# Reading an antibody's interface with CheX, mutation by mutation

The patch this antibody Fv covers on the chemotaxis protein CheX, from Tranquillimonas rosea, is mostly loop: the N-terminus, a stretch leading into a strand, and the turn beyond a helix tip. All structures and binding effects here come from computation, not experiment.

The target: MPDALLLSDRLDHAATAALHADLLARRGTALEVDGRKVTFLGTLAAQLLVSAKKTWAQDGLAFHITPSEDMAAQVDGLGLGEELLDGEAPR

The starting design: VH: QVQLVQSGAEVKKPGESVKVSCKASGYNFLENGIHWVRQAPGQGLEWMGWIRTDSGETQYNEKFKGRVTITADKSTSTAYMELSSLRSEDTAVYYCARMLVDSAYWGQGTTVTVSS VL: DIQMTQSPSSLSASVGDRVTITCKASQNIDDNLAWYQQKPGKAPKLLISSADDLESGVPSRFSGSGSGTDFTLTISSLQPEDFATYFCQQDYSLAFTFGQGTKVEIK

Backbone model:
Amino acid sequence: MPDALLLSDRLDHAATAALHADLLARRGTALEVDGRKVTFLGTLAAQLLVSAKKTWAQDGLAFHITPSEDMAAQVDGLGLGEELLDGEAPR
Amino acid sequence: QVQLVQSGAEVKKPGESVKVSCKASGYNFLENGIHWVRQAPGQGLEWMGWIRTDSGETQYNEKFKGRVTITADKSTSTAYMELSSLRSEDTAVYYCARMLVDSAYWGQGTTVTVSS
Amino acid sequence: DIQMTQSPSSLSASVGDRVTITCKASQNIDDNLAWYQQKPGKAPKLLISSADDLESGVPSRFSGSGSGTDFTLTISSLQPEDFATYFCQQDYSLAFTFGQGTKVEIK
């Protein structure tokens, strides 16, 4: 889908501000997040994605992340697998 | 069990305002927003707006912007919808709803009748 | 806003008939389409979410299909309790919008 938000390969502290702006720009519409290129997921970026998922749930709108293997492992290592990656089938 | 219980029916005159309440129970009120939808007699459903219950942030259908105000009281788990400058065409059943991607919970509806 | 157009606006059918209702979105909404049933004097009841996901407790005679702009609700063998009005709704973007409804009546 042309509307997917493509995550950069390194979601470190410096990348978090851009991610926040990208998420805000798409609020009010169902969102596909493409994380297949992600090799590093920083804690701030992970927390931001969790916050976004909660915001979309409040809106009643779909929010789904397709992770890379590295991203999925890092999410699990942070204890966020259920909260962030659970529930939605890939599109 | 998730329940949304609305206030009772209202009879109003043109130019007046109405405020409908929606008390939520059976879930954490701050997890999901509350939507307001109305239905005129014999007509379809019309989305009026929404409130994010944890922040109080709102979004309104442009058709009603300026006349509708949606609020929430966290302490009582109650959302409110106020419609001002009522007209006869505002006669409808007003619903509150908790809408999720894979489920929906609706209040029982509140009939508002606007007549001279 | 995304316009949702249902057809037909009404239909007459007998118990046991296969009923098909269509819904067309004015733009691509992926699978963000819900189907509701509403009986007189009652709040709408969600039947199907995400175009084809049957809600818990909804009979298997109901099914949904489609993606993008064209969606279908099918009742494989109409039962007496299925005489109602059916609405589609997009949940792709706020403001949510509904189809005009399809009234299913006894023939």

Binder residues are marked HC (heavy chain) or LC (light chain); unmarked ones are the target's. Numbering is sequential along each chain. Every step mutates the best design so far and is compared with it.

## Step 1: LC F96I

LC Phe96, in CDR-L3, rests against Gly60 and Leu61. Does LC F96I cost any predicted binding?

Yes, and the variant cannot be reliably placed on the target. Isoleucine is still hydrophobic, but probably cannot cover this turn as a flat ring does.

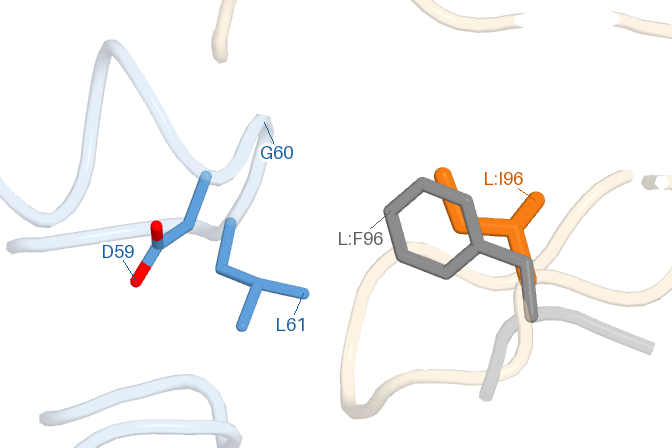
LC F96I by Asp59, Gly60 and Leu61, with the old side chain gray, the new one orange and target residues blue. Here and below, any dashes link polar atoms that lie close in one sampled model; the text follows the consensus of the predictions, so the two can differ.

## Step 2: HC L100S

HC Leu100, in CDR-H3, only grazes Ala57. True or false: HC L100S boosts predicted affinity.

True, and we keep it. The serine makes no stable contact, but HC Arg52 gains a salt bridge to Asp59, while HC Glu31 loses its backbone hydrogen bond to Gln58. Shedding bulk may let neighboring loops settle differently.

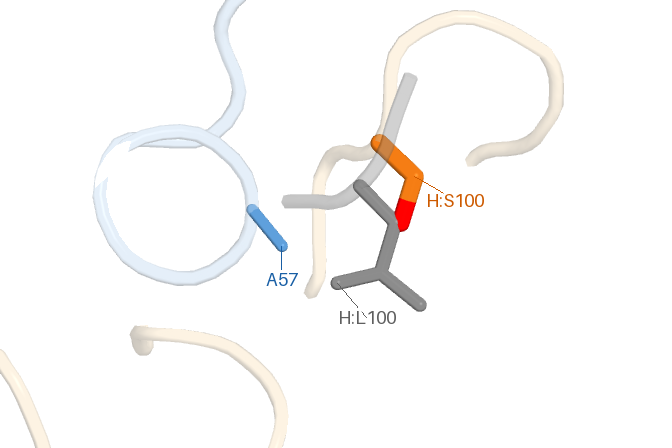
HC L100S beside Ala57.

## Step 3: HC N32Y/D54N

HC Asn32 (CDR-H1) brushes Ala57 and Gln58, and HC Asp54 (CDR-H2) leans on Gln58. Is HC N32Y/D54N modelled as stronger or weaker?

Stronger, so both mutations stay. The new residues touch the same partners. HC Glu31 regains its bond to Gln58 and HC Gly33 loses one, an exchange that does not explain the gain.

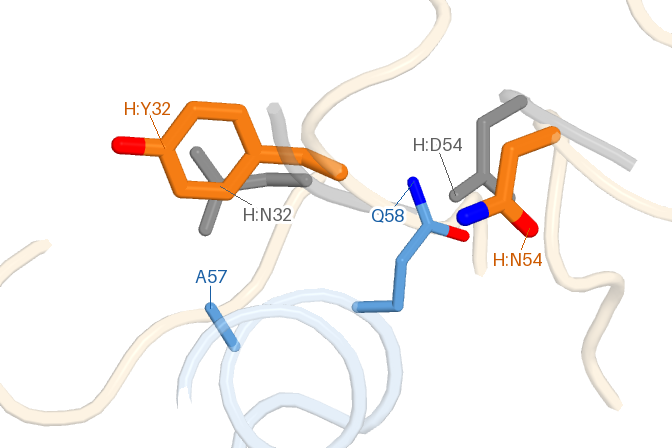
HC N32Y/D54N near Ala57 and Gln58.

## Step 4: HC Y32V/E57Q, LC Y92I

HC Tyr32 skims Ala57 and Gln58, and HC Glu57 pairs with Arg27. LC Tyr92 covers Pro2, Thr29 and Ala30. Is HC Y32V/E57Q with LC Y92I predicted to bind more tightly or more loosely?

More loosely. HC Val32 changes little, but neutral HC Gln57 gives up the salt bridge. LC Ile92 keeps a backbone bond to Ala30 while trading the ring's packing for Met1. Either loss could matter.

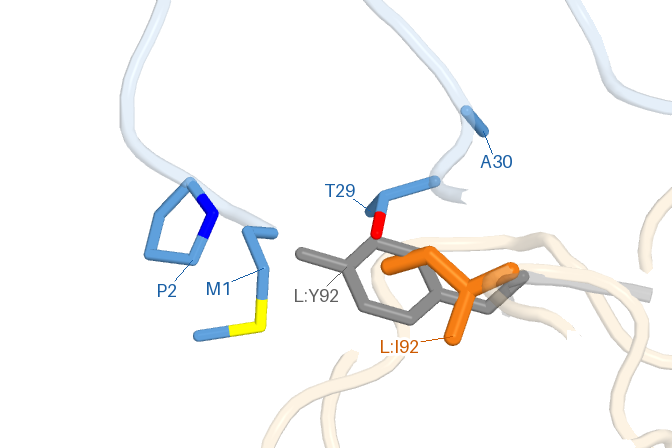
LC Y92I among Met1, Pro2, Thr29 and Ala30.

## Step 5: HC M99I, LC D52S/S93K

HC Met99 grazes Gly60, LC Asp52 has no lasting contact, and LC Ser93 hydrogen-bonds to Thr29 and the Gly28 backbone. Do HC M99I and LC D52S/S93K cost anything in computed binding?

Yes, a great deal. The binder shifts, LC Lys93 makes neither bond, and HC Glu31 lets go of Gln58. A long lysine probably cannot replace a short hydroxyl here, though the other mutations may contribute.

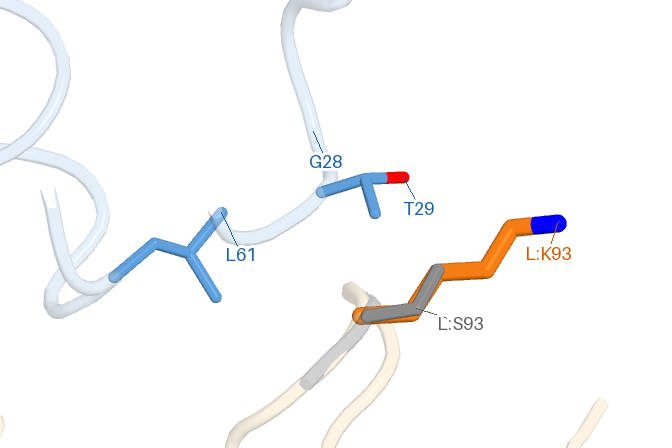
LC S93K near Gly28, Thr29 and Leu61.

## Step 6: HC R52D, LC S93K

HC Arg52 lies against Gln58 and pairs with Asp59, close to the like-charged Arg27. LC Ser93 bonds to Gly28 and Thr29. True or false: HC R52D with LC S93K raises predicted affinity.

False; it falls sharply, and no dependable binding mode emerges. Aspartate might suit Arg27 but would repel Asp59, and the serine's hydroxyl disappears too.

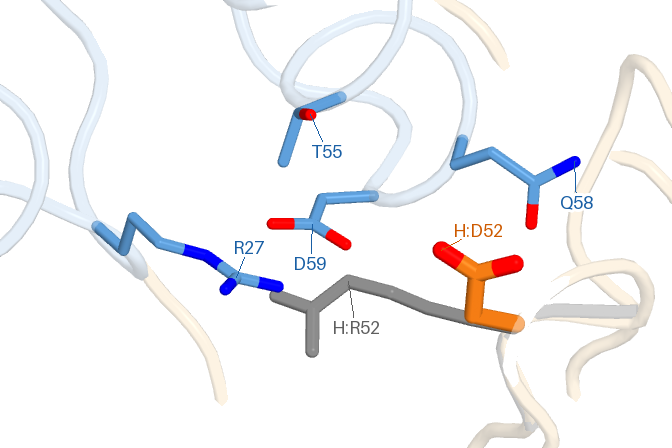
HC R52D laid onto the earlier design's pose, with Arg27, Thr55, Gln58 and Asp59.

## Step 7: LC D30N/S93N

LC Asp30, in CDR-L1, sits against Met1 and Pro2, while LC Ser93 bonds to Gly28 and Thr29. Is LC D30N/S93N expected to be stronger or weaker?

Weaker. LC Asn30 merely brushes Pro2, and LC Asn93 touches Thr29 without either hydrogen bond. Polarity alone seems insufficient at LC position 93.

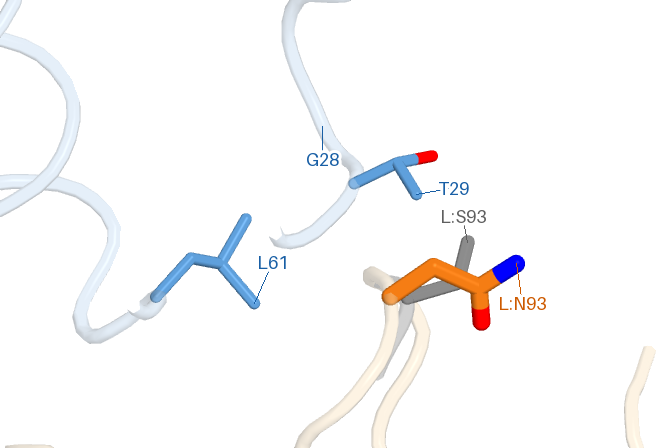
LC S93N beside Gly28, Thr29 and Leu61.

## Step 8: HC Y32N, LC Y92A/S93H

HC Tyr32 lightly touches Ala57 and Gln58, and LC Tyr92 and LC Ser93 hold Pro2 and the Gly28–Ala30 loop. Does HC Y32N with LC Y92A/S93H tighten or loosen modelled binding?

It loosens greatly, leaving the binder's position uncertain. Removing a ring and its neighboring hydroxyl plausibly undermines CDR-L3's hold, though the HC reversion may share the blame.

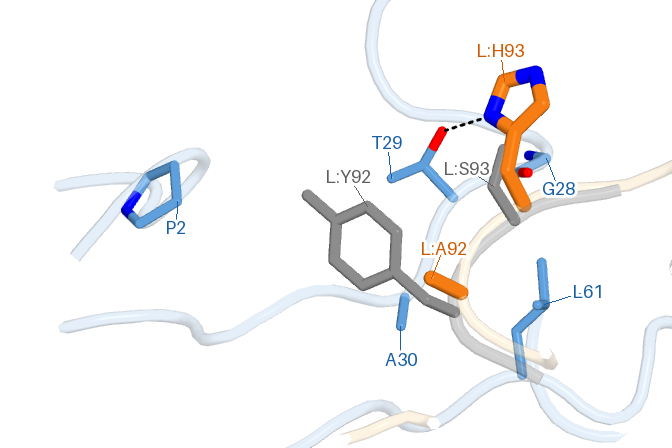
LC Y92A/S93H around Pro2, Gly28, Thr29, Ala30 and Leu61.

## Step 9: HC W50T, LC L94Y

HC Trp50 presses against Asp59. LC Leu94 meets Asp59 and Leu61 and bonds backbone to backbone with Gly28. Is there a predicted cost to HC W50T with LC L94Y?

Yes, a large one, with no trustworthy placement. Threonine may leave a gap, tyrosine may crowd the turn, or both.

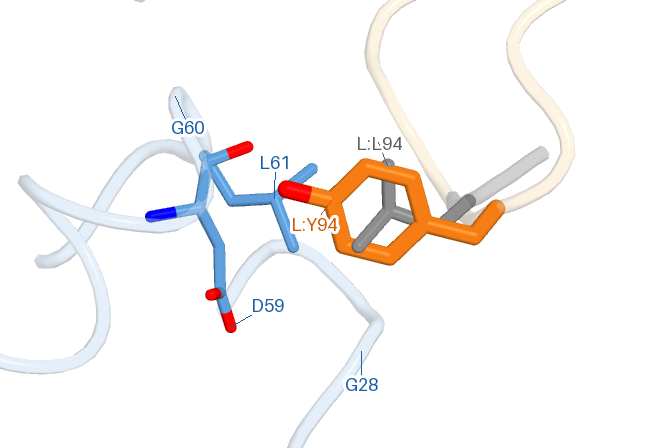
LC L94Y laid onto the earlier design's pose, by Gly28, Asp59, Gly60 and Leu61.

## Step 10: HC E31S/T53Q

HC Glu31 and HC Thr53 both make backbone hydrogen bonds to Gln58, and the threonine adds another bond. True or false: HC E31S/T53Q improves computed affinity.

False; it drops. These bonds vanish, HC Asn54 leaves Gln58, and LC Leu94 leaves Asp59. Side chains apparently help position even the bonds made by backbone.

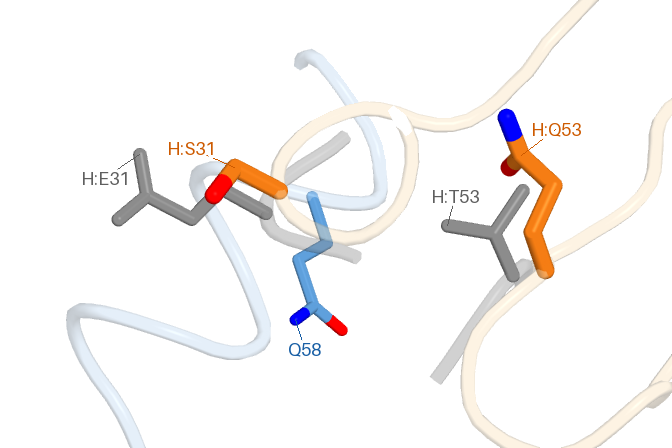
HC E31S/T53Q around Gln58.

## Step 11: HC V101F, LC N32Y/D91L

HC Val101 contacts Leu61 and Ala62. LC Asn32 skims Ala30 and Ala62, and LC Asp91 skims Gly60 and Leu61. Is HC V101F with LC N32Y/D91L a stronger or weaker binder in prediction?

Much stronger, and all three are carried forward. HC Phe101 keeps the valine's contacts and adds a backbone bond to Gly60, which HC Ser100 now meets too. LC Tyr32 lies across both alanines, while LC Leu91 only grazes Leu61. Larger rings and one fewer charge likely suit this nonpolar patch, but no mutation is tested alone.

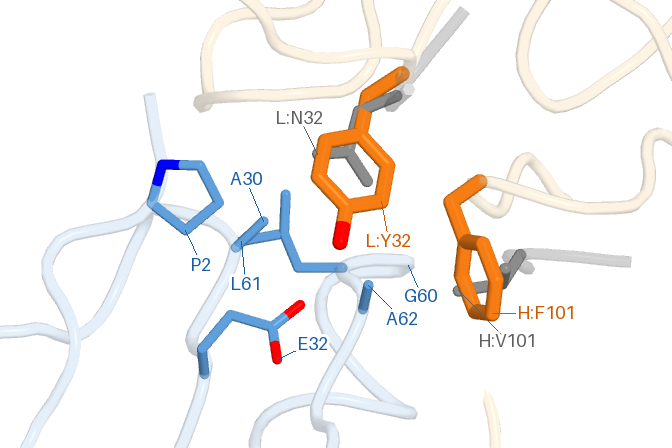
HC V101F and LC N32Y near Ala30, Gly60, Leu61 and Ala62.

## Step 12: HC R52D

HC Arg52 still pairs with Asp59, touching Gln58 and lying near Arg27. Does HC R52D alone make predicted binding tighter or looser?

Far looser, again without a reliable placement. Pairing with Asp59 appears to matter more than any repulsion from Arg27.

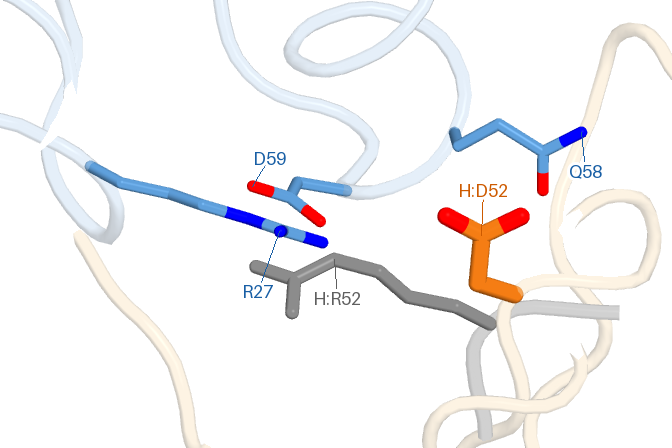
HC R52D with Arg27, Gln58 and Asp59.

## Step 13: HC E31Y

HC Glu31 bonds to Gln58 through its backbone. Does HC E31Y cost any modelled binding?

Yes. The tyrosine only brushes Ala57 and Gln58, and the bond is lost, as with serine. A new contact between HC Phe101 and His64 evidently does not compensate.

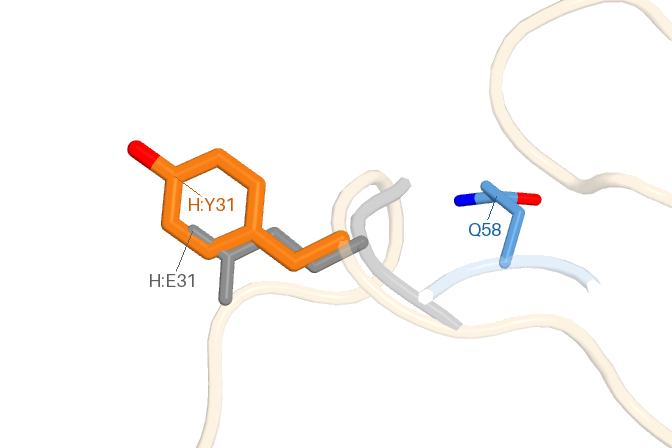
HC E31Y next to Gln58.

## Step 14: HC M99I, LC D30S

HC Met99 lightly touches Asp59 and Gly60, and LC Asp30 rests on Met1 and Pro2. True or false: HC M99I with LC D30S lifts expected affinity.

False; it stays about level, so neither is kept. HC Ile99 makes the same light contacts, and LC Ser30 retains only Pro2. Both positions seem tolerant, which points toward LC Ser93's replacement as the trouble in steps 5 and 7.

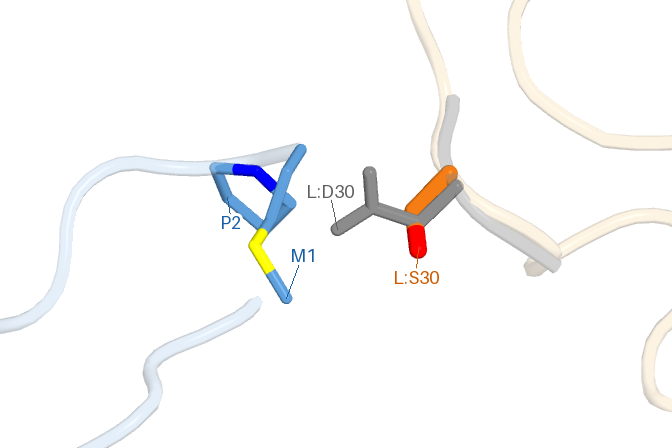
LC D30S by Met1 and Pro2.

## Step 15: HC E57Y, LC D30K/Y92V

HC Glu57 pairs with Arg27, LC Asp30 touches Met1 and Pro2, and LC Tyr92 covers Pro2 and Thr29. Is HC E57Y with LC D30K/Y92V predicted to be stronger or weaker?

Weaker. LC Lys30 gains a salt bridge to the target's Glu32, but the Arg27 bridge goes. LC Val92 turns to Met1, and LC Ser93 and HC Glu31 lose their hydrogen bonds. One new ion pair probably cannot repay all that.

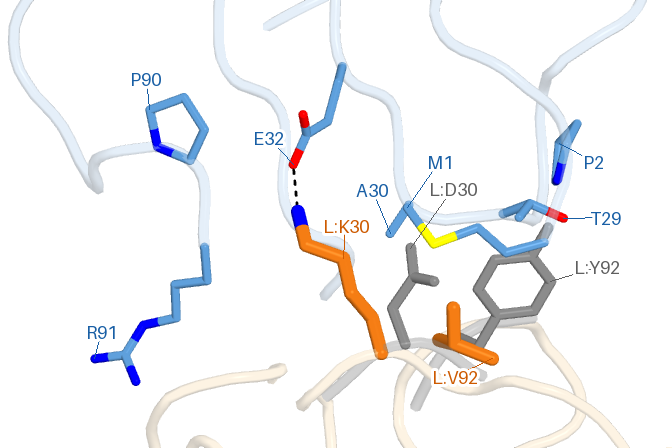
LC D30K/Y92V near Met1, Pro2, Thr29, Ala30 and Glu32.

## What this target wants

The best design overall comes from step 11. It carries HC N32Y/D54N/L100S/V101F and LC N32Y/D91L, and is predicted to bind far better than the start, with a confidently modelled interface.

Its sequence: VH: QVQLVQSGAEVKKPGESVKVSCKASGYNFLEYGIHWVRQAPGQGLEWMGWIRTNSGETQYNEKFKGRVTITADKSTSTAYMELSSLRSEDTAVYYCARMSFDSAYWGQGTTVTVSS VL: DIQMTQSPSSLSASVGDRVTITCKASQNIDDYLAWYQQKPGKAPKLLISSADDLESGVPSRFSGSGSGTDFTLTISSLQPEDFATYFCQQLYSLAFTFGQGTKVEIK

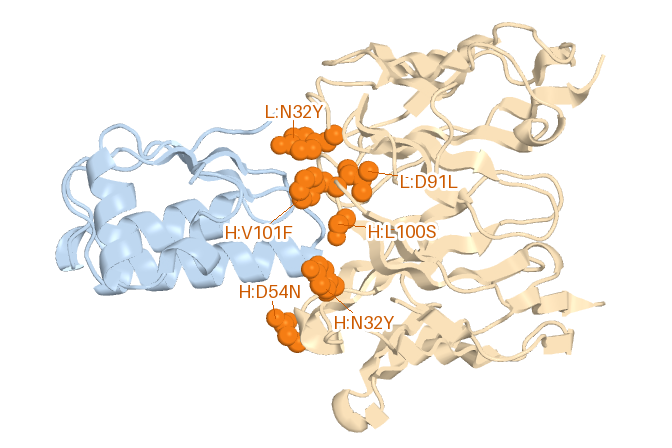
The final complex, target pale blue and binder pale orange, with side chains that differ from the start as orange spheres.

The predictions favor hydrogen bonds around Gln58, from the CDR-H1 backbone and HC Thr53, and complementary charges: HC Arg52 for Asp59 and HC Glu57 for Arg27. The Gly28–Ala30 loop suits a ring at LC Tyr92 beside a small hydroxyl at LC Ser93.

Around Asp59–Ala62, they favor broad nonpolar side chains at HC Trp50, HC Phe101, LC Tyr32, LC Leu94 and LC Phe96, with a small residue at HC position 100. Many of these preferences rest on combined mutations.

Single mutations give the clearest predicted warnings: avoid an acid at HC position 52, tyrosine at HC position 31, and giving up the ring at LC position 96. Every variant that enlarges LC Ser93 also fares worse.